The target is an anti-sigma factor antagonist from Colwelliaceae, or possibly one domain of it. Its site is a mostly helical surface, with hydrophobic side chains among polar and charged ones and a short stretch of loop.

Target sequence: MLNEIYNLNNDVVIKLFEDLDADAVKAMKADLASYAELSSDIVIDLKDVDFIDSSGIGAIVFLYKRMVAKGKLVAVVGLNEQPKELFKMLMLDKTIHCFDSLEHYVTTAGMLKAV

Starting nanobody (VHH) sequence: EVQLVESGGGLVQPGGSLTLSCAASGFTYNFLFSAWYRQAPGKKRELVAGILNSGSTWYMDSVKGRFTISRDNAKNSVYLQMNSLRAEDTAVYYCARGKFDYDEFDGYQHWGQGTLVTVSS

Computed backbone of the complex, before any changes:
């Protein structure tokens, strides 16, 4: 299973598994396109992703840009060592809301959405 | 098609220095980023250092102050100067260069074959 989607409160969580590389992105292409059509805030959960390359980054940025264009909140949670380092290198952690865990996001997101 | 070829690996004693090179050839383009990764036996590949087309650099904490990434656009090459080498730096080092295209889901990342660095007395 390369990905899983479920509801959490009013958000949709998109959980990814395994290495997020060119092969994984190619295999999930139809799923990624359908996720970009969601009408909810989304959380991209990378807890079980230990490696990501520029293809994987492209998939995340694709979702981010499509959802933000519709006025939706996009969060990334569970960045592990290598994906976290790559986010920092590409300065994506300054653009996309990142949280240490899904629990941290849930605790904090109420404050972000209270406005 | 882009080809990346690493060189400069070898056997070195602790405290020594090596310079890794990564030359790009073939149908090259302006890379958004260039990076060095490494993979030690039994460990996952980790990002060591990166440089963006803007000139901005990034380093993992354990190599800051010891390693320096640089590039030479005229030679289409990226370098990793490694000083004060330690046993834990022993790994196969891989060059990665590319960009992302989120409109097409295309991966523009290319990998070299790797060059072995062994730090041992």
């Amino acid at each position: 299973m390369l990905n899983e989607i479920y509801n959490l409160n009013n958000d949709v969580v998109i959980k990814l598994f395994e290495d997020l590389d060119a092969d994984a992105v190619k295999a999930m292409k139809a799923d990624l396109a359908s996720y970009a059509e969601l009408s909810s805030d989304i959380v991209i959960d990378l807890k079980d992703v230990d490696f990501i390359d520029s293809s994987g980054i492209g998939a995340i940025v694709f979702l981010y840009k499509r959802m933000v264009a519709k006025g939706k909140l996009v969060a990334v949670v569970g960045l592990n060592e290598q994906p976290k380092e790559l986010f920092k290198m590409l300065m994506l952690d300054k653009t996309i809301h990142c949280f240490d865990s899904l629990e941290h996001y849930v605790t904090t997101a109420g404050m972000l959405k209270a406005v | 098609e882009v080809q990346l070829v690493e060189s400069g690996g070898g056997l070195v004693q602790p405290g020594g220095s090596l310079t890794l090179s990564c030359a790009a050839s073939g149908f090259t383009y302006n890379f958004l980023f260039s990076a060095w990764y490494r993979q030690a036996p039994g460990k996952k590949r980790e990002l060591v250092a990166g440089i963006l087309n803007s000139g901005s650099t990034w380093y993992m904490d354990s190599v800051k102050g010891r390693f320096t990434i640089s590039r030479d656009n005229a030679k289409n090459s990226v370098y990793l100067q490694m000083n004060s080498l330690r046993a834990e730096d022993t790994a196969v080092y891989y060059c990665a260069r590319g960009k992302f295209d989120y409109d097409e889901f295309d991966g523009y990342q290319h990998w070299g074959q790797g060059t072995l660095v062994t730090v041992s007395s």

Every structure and binding outcome described here was computed rather than measured. Residues are numbered sequentially along each chain, not by an antibody scheme.

In the starting model, the binder's framework met target D50 and F51 and, together with CDR1 and CDR2, covered the area around target M89. CDR3 lay along the target helix running from S54 to K65. Each mutant was built on the best design so far, called the reference, and compared with it.

## Y102F

Following Y102F in CDR3, the complex showed impaired predicted binding. The tyrosine had rested against target V61 and K65, whereas the mutant could not be placed reliably on the target. Only a hydroxyl was removed, and without a trustworthy structure the cause remained unclear.

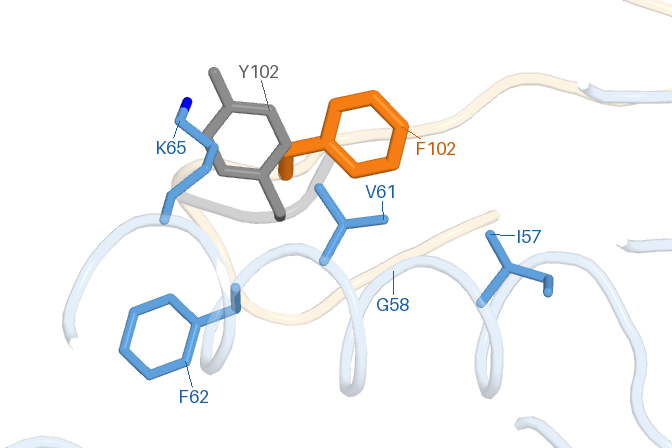
Y102F, with the old side chain in gray, the new one in orange, and target I57, G58, V61, F62 and K65 in blue. These views use one predicted model apiece and draw its polar contacts as dashes; the discussion ignores those that don't recur across predictions.

## Y102S

With Y102S, the target was predicted to be bound about as well as by the reference. Serine kept the contacts with target V61 and K65 despite its much smaller size, suggesting that the aromatic ring was dispensable. The starting design remained the reference.

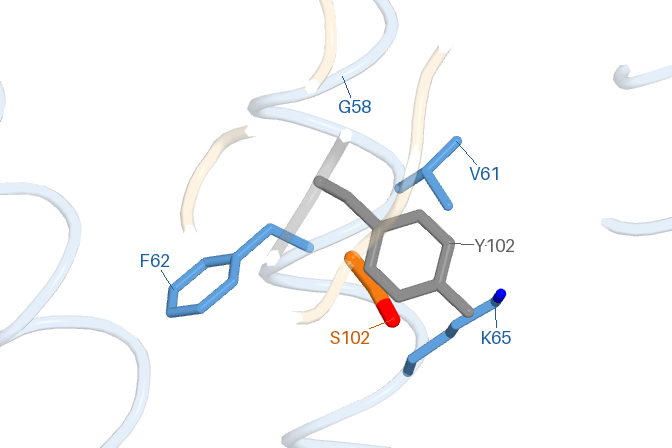
Y102S beside target G58, V61, F62 and K65.

## E104R

The computed outcome of E104R in CDR3 was a loss of binding strength. The glutamate had no lasting contact with the target, and the mutant gave no dependable model. Reversing the charge may have been unfavorable for a loop lying near target K29 and K65, although no contact demonstrated this.

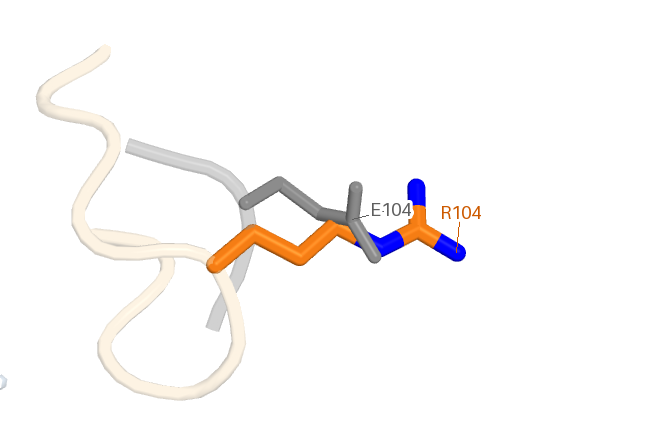
E104R, with no target residue near enough to be drawn.

## Q109K

When Q109K was applied to CDR3, predicted binding fell sharply. The glutamine had sat against target S54 and hydrogen-bonded to both its side chain and its backbone. The mutant's placement was uncertain. Lysine is longer and cannot accept hydrogen bonds, so it probably could not reproduce that arrangement.

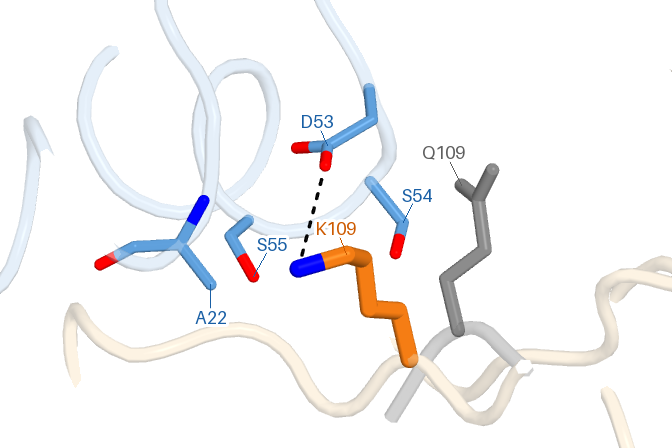
Q109K near target A22, D53, S54 and S55.

## Q109D

Q109D was predicted to strengthen binding, and this mutant became the reference. Aspartate preserved the hydrogen bonds to target S54 and also touched target D53, while binder F33 lost its contact with S54.

Target S54 lies at the start of a helix, where exposed backbone amides often favor a short, negatively charged acceptor. That may have outweighed the nearby like charge of D53, and would also fit the result with lysine.

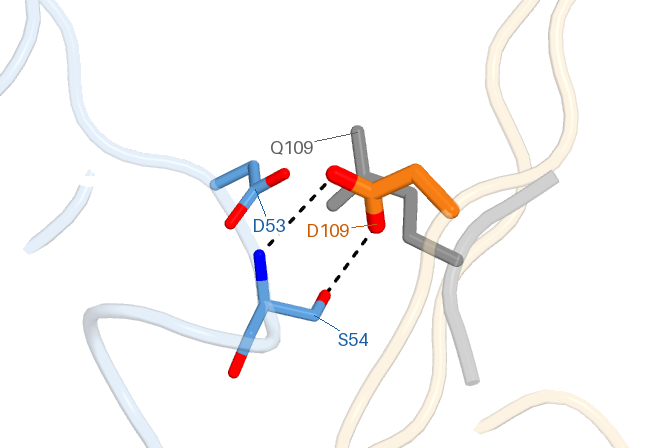
Q109D beside target D53 and S54.

## F100S

After F100S in CDR3, the modelled complex showed weaker binding. The phenylalanine had covered target S54, I57, G58 and L90, whereas serine made no consistent contact. New contacts appeared elsewhere, from binder L32 to target L90 and binder Y102 to target I57, along with a salt bridge from binder D106 to target K29. These apparently could not make up for a large ring on a hydrophobic patch, and F100 was retained.

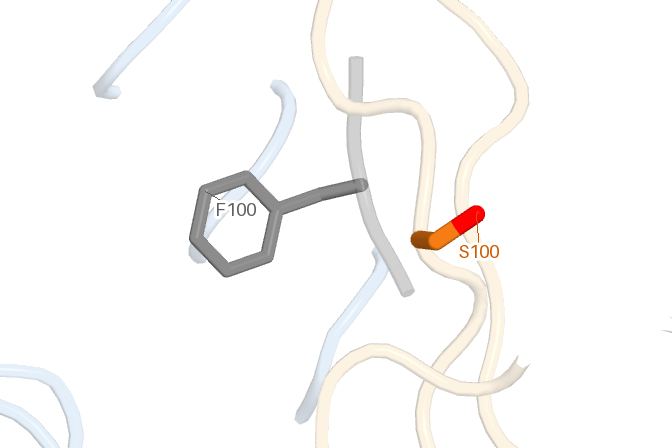
F100S, with the old binder laid onto the new pose and no target residue near enough to be drawn.

## Y102P

Following Y102P, the target was expected to be bound better than by the reference, and the mutation was carried forward with Q109D. Proline touched target V61 and K65 just as tyrosine had, so the contacts did not explain the gain. Its restricted backbone may have held CDR3 in a suitable shape, something neither serine nor phenylalanine would offer.

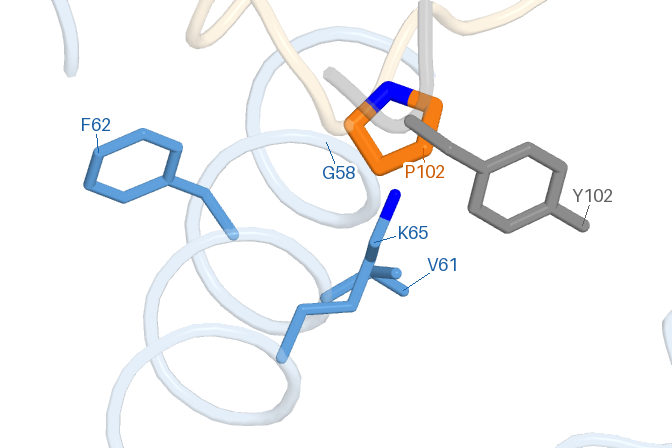
Y102P beside target G58, V61, F62 and K65.

## S56R

For predicted engagement of the target, S56R in CDR2 made essentially no difference. The serine had no stable partner, while arginine reached target M91. Binder W58, however, lost its contact with target K88. The two changes may have offset each other, and the mutation was not kept.

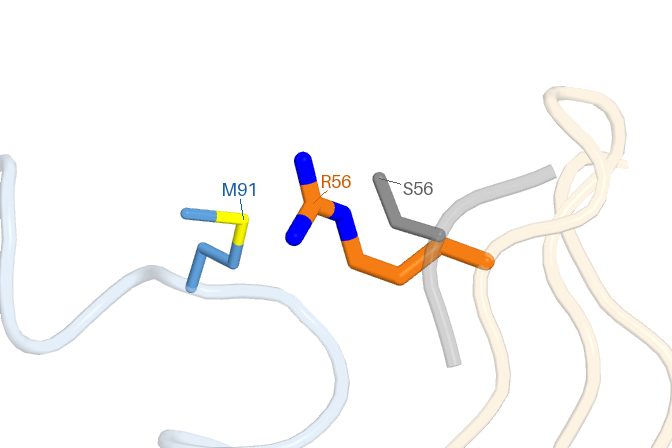
S56R beside target M91.

## F105G

With F105G applied to CDR3, predicted binding went up, and the mutation joined Q109D and Y102P in the reference. The phenylalanine had pressed against target L32, A33, A59 and F62. Glycine only skimmed that area, including target V25, L32 and F62, but binder D106 gained a salt bridge with target K29.

Removing a hydrophobic ring from an interface is usually costly. Here, less bulk or greater backbone freedom may have let the loop settle where its other residues were better placed.

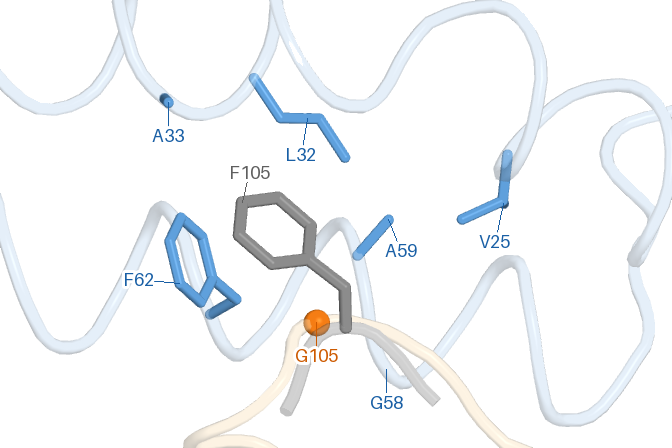
F105G among target V25, L32, A33, G58, A59 and F62.

## Y108F

Y108F in CDR3 was predicted to leave binding about unchanged. Either ring merely brushed target S54 and S55, so the hydroxyl seemed to contribute little. A salt bridge appeared between binder K44 and target E81 without evident benefit, and the tyrosine stayed.

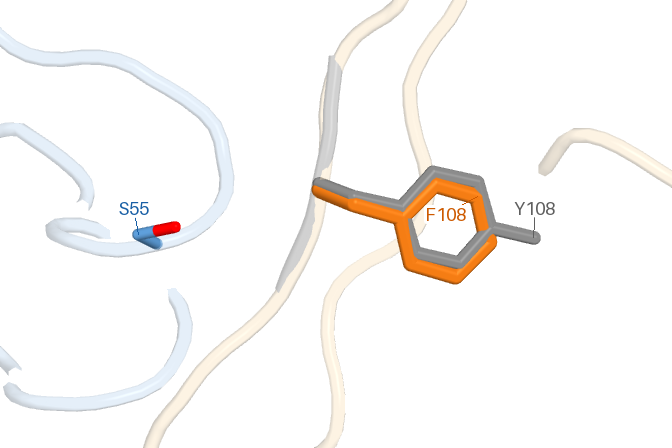
Y108F beside target S55.

## G107Q

Following G107Q in CDR3, the complex showed severely impaired predicted binding. The glycine backbone had hydrogen-bonded to target S55, and no reliable arrangement emerged for the mutant. A side chain here may have crowded the close approach to the helix or disfavored a backbone conformation that glycine adopts easily.

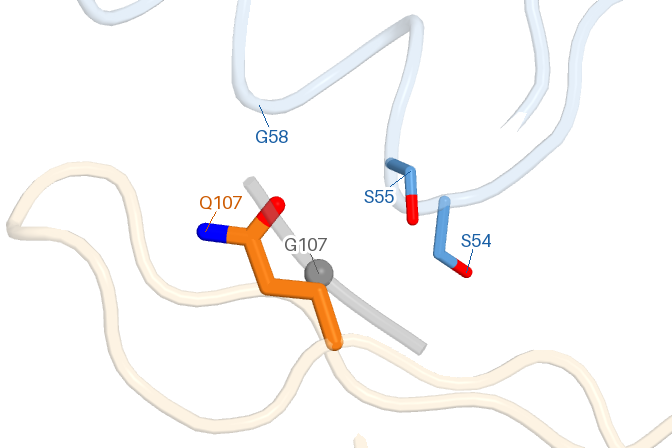
G107Q near target S54, S55 and G58.

## G98A

With G98A near the base of CDR3, the target was predicted to be bound less well than by the reference. Both residues only grazed target S54. Elsewhere, binder F33 gained contact with target L86, and binder W58 lost contact with target K88. The local contacts did not explain the decline, though the added methyl may have shifted the loop. Glycine was kept.

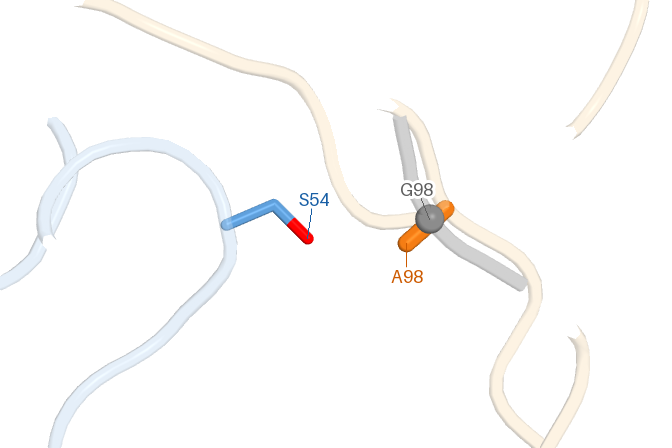
G98A beside target S54.

## E104Q

The computed outcome of E104Q was no real change in binding, so the reference stood. In the reference, E104 now hydrogen-bonded to target K29 through its backbone, and glutamine did the same. The negative charge therefore appeared unnecessary, even though a positive arginine had fared worse in the starting design.

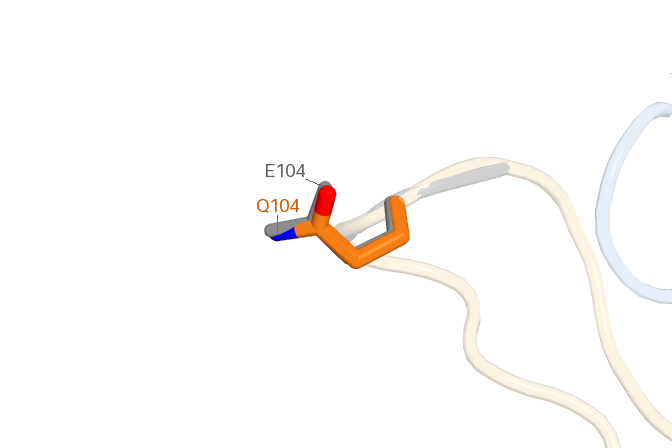
E104Q, with no target residue close enough to be shown.

## D103E

When D103E was applied to CDR3, predicted binding stayed roughly flat. Aspartate had formed a salt bridge with target K65 and a backbone hydrogen bond to target R66. The longer glutamate formed salt bridges with both but gave up that hydrogen bond. Either acid seemed to suit this basic pair, and aspartate remained.

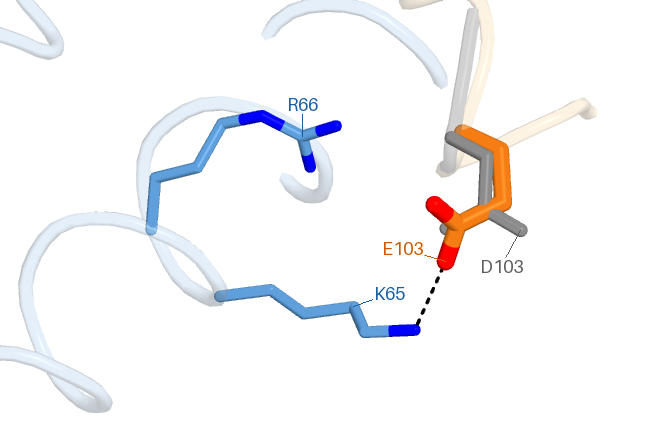
D103E beside target K65 and R66.

## G107H

G107H was predicted to weaken binding greatly. In place of glycine's backbone hydrogen bond to target S55, histidine made one through its side chain and lay against target A22 and S55. Binder D109 also gained hydrogen bonds to target S55. However, binder D106 lost its salt bridge with target K29, and binder W58 lost contact with target K88. Making room for the ring probably disturbed how the binder sat.

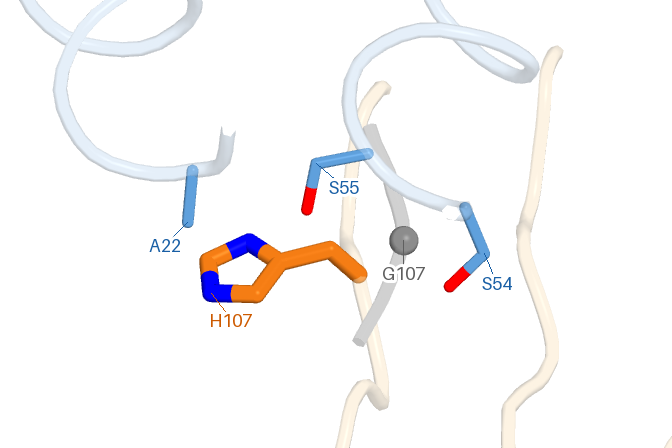
G107H near target A22, S54 and S55.

## G107Y

After G107Y, the modelled complex showed much weaker binding. Tyrosine lay against target S55 and G58 without glycine's backbone hydrogen bond. Binder Y37 and R45 gained contact with target F51, but binder W58, F100 and D106 parted from target K88, S54 and K29, respectively. Three different side chains had fared much worse here, suggesting a need for glycine's small size or flexibility.

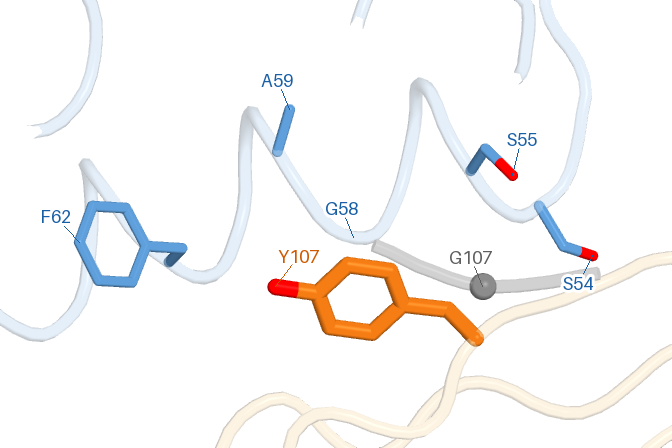
G107Y among target S54, S55, G58, A59 and F62.

## The final design

The best design of the series combined Y102P, F105G and Q109D. It was predicted to bind far better than the start, and its interface was modelled with confidence.

Final sequence: EVQLVESGGGLVQPGGSLTLSCAASGFTYNFLFSAWYRQAPGKKRELVAGILNSGSTWYMDSVKGRFTISRDNAKNSVYLQMNSLRAEDTAVYYCARGKFDPDEGDGYDHWGQGTLVTVSS

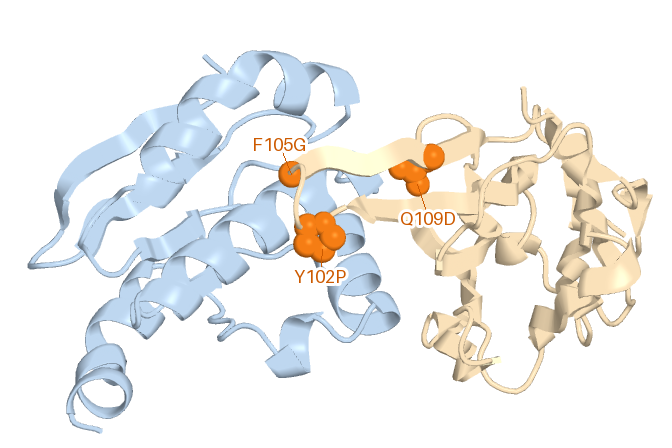
The whole final complex, with the target in pale blue, the binder in pale orange, and the side chains that differ from the start as orange spheres.

## What this target wants from a binder

The predictions favored a hydrophobic core flanked by polar contacts. Binder position 100 called for a large nonpolar side chain, with phenylalanine covering target I57, G58, V61 and L90. Binder F33, L47 and W58 surrounded target M89, while binder W111 met target F51, Y37 hydrogen-bonded to target Q82, and K44 paired with target D50. These six binder positions were not varied, so their roles rested on modelled contacts alone.

At target S54 and S55, the preferred partners were a short hydrogen-bond acceptor, aspartate, at binder 109 and a glycine backbone at 107. Acidic residues at binder 103 and 106 matched target K65 and K29, with either acid serving at 103. Loop shape also appeared to matter, since proline did best at 102 and glycine was preferred at 98 and 105. The substitutions tried at 56 and 108 made little difference.

The predictions argued against lysine at binder 109, arginine at 104, phenylalanine at 102, serine at 100 and added bulk at 98 or, especially, 107. Extra contacts alone were a poor guide, and a CDR3 that could lie close to the target helix appeared to count for more.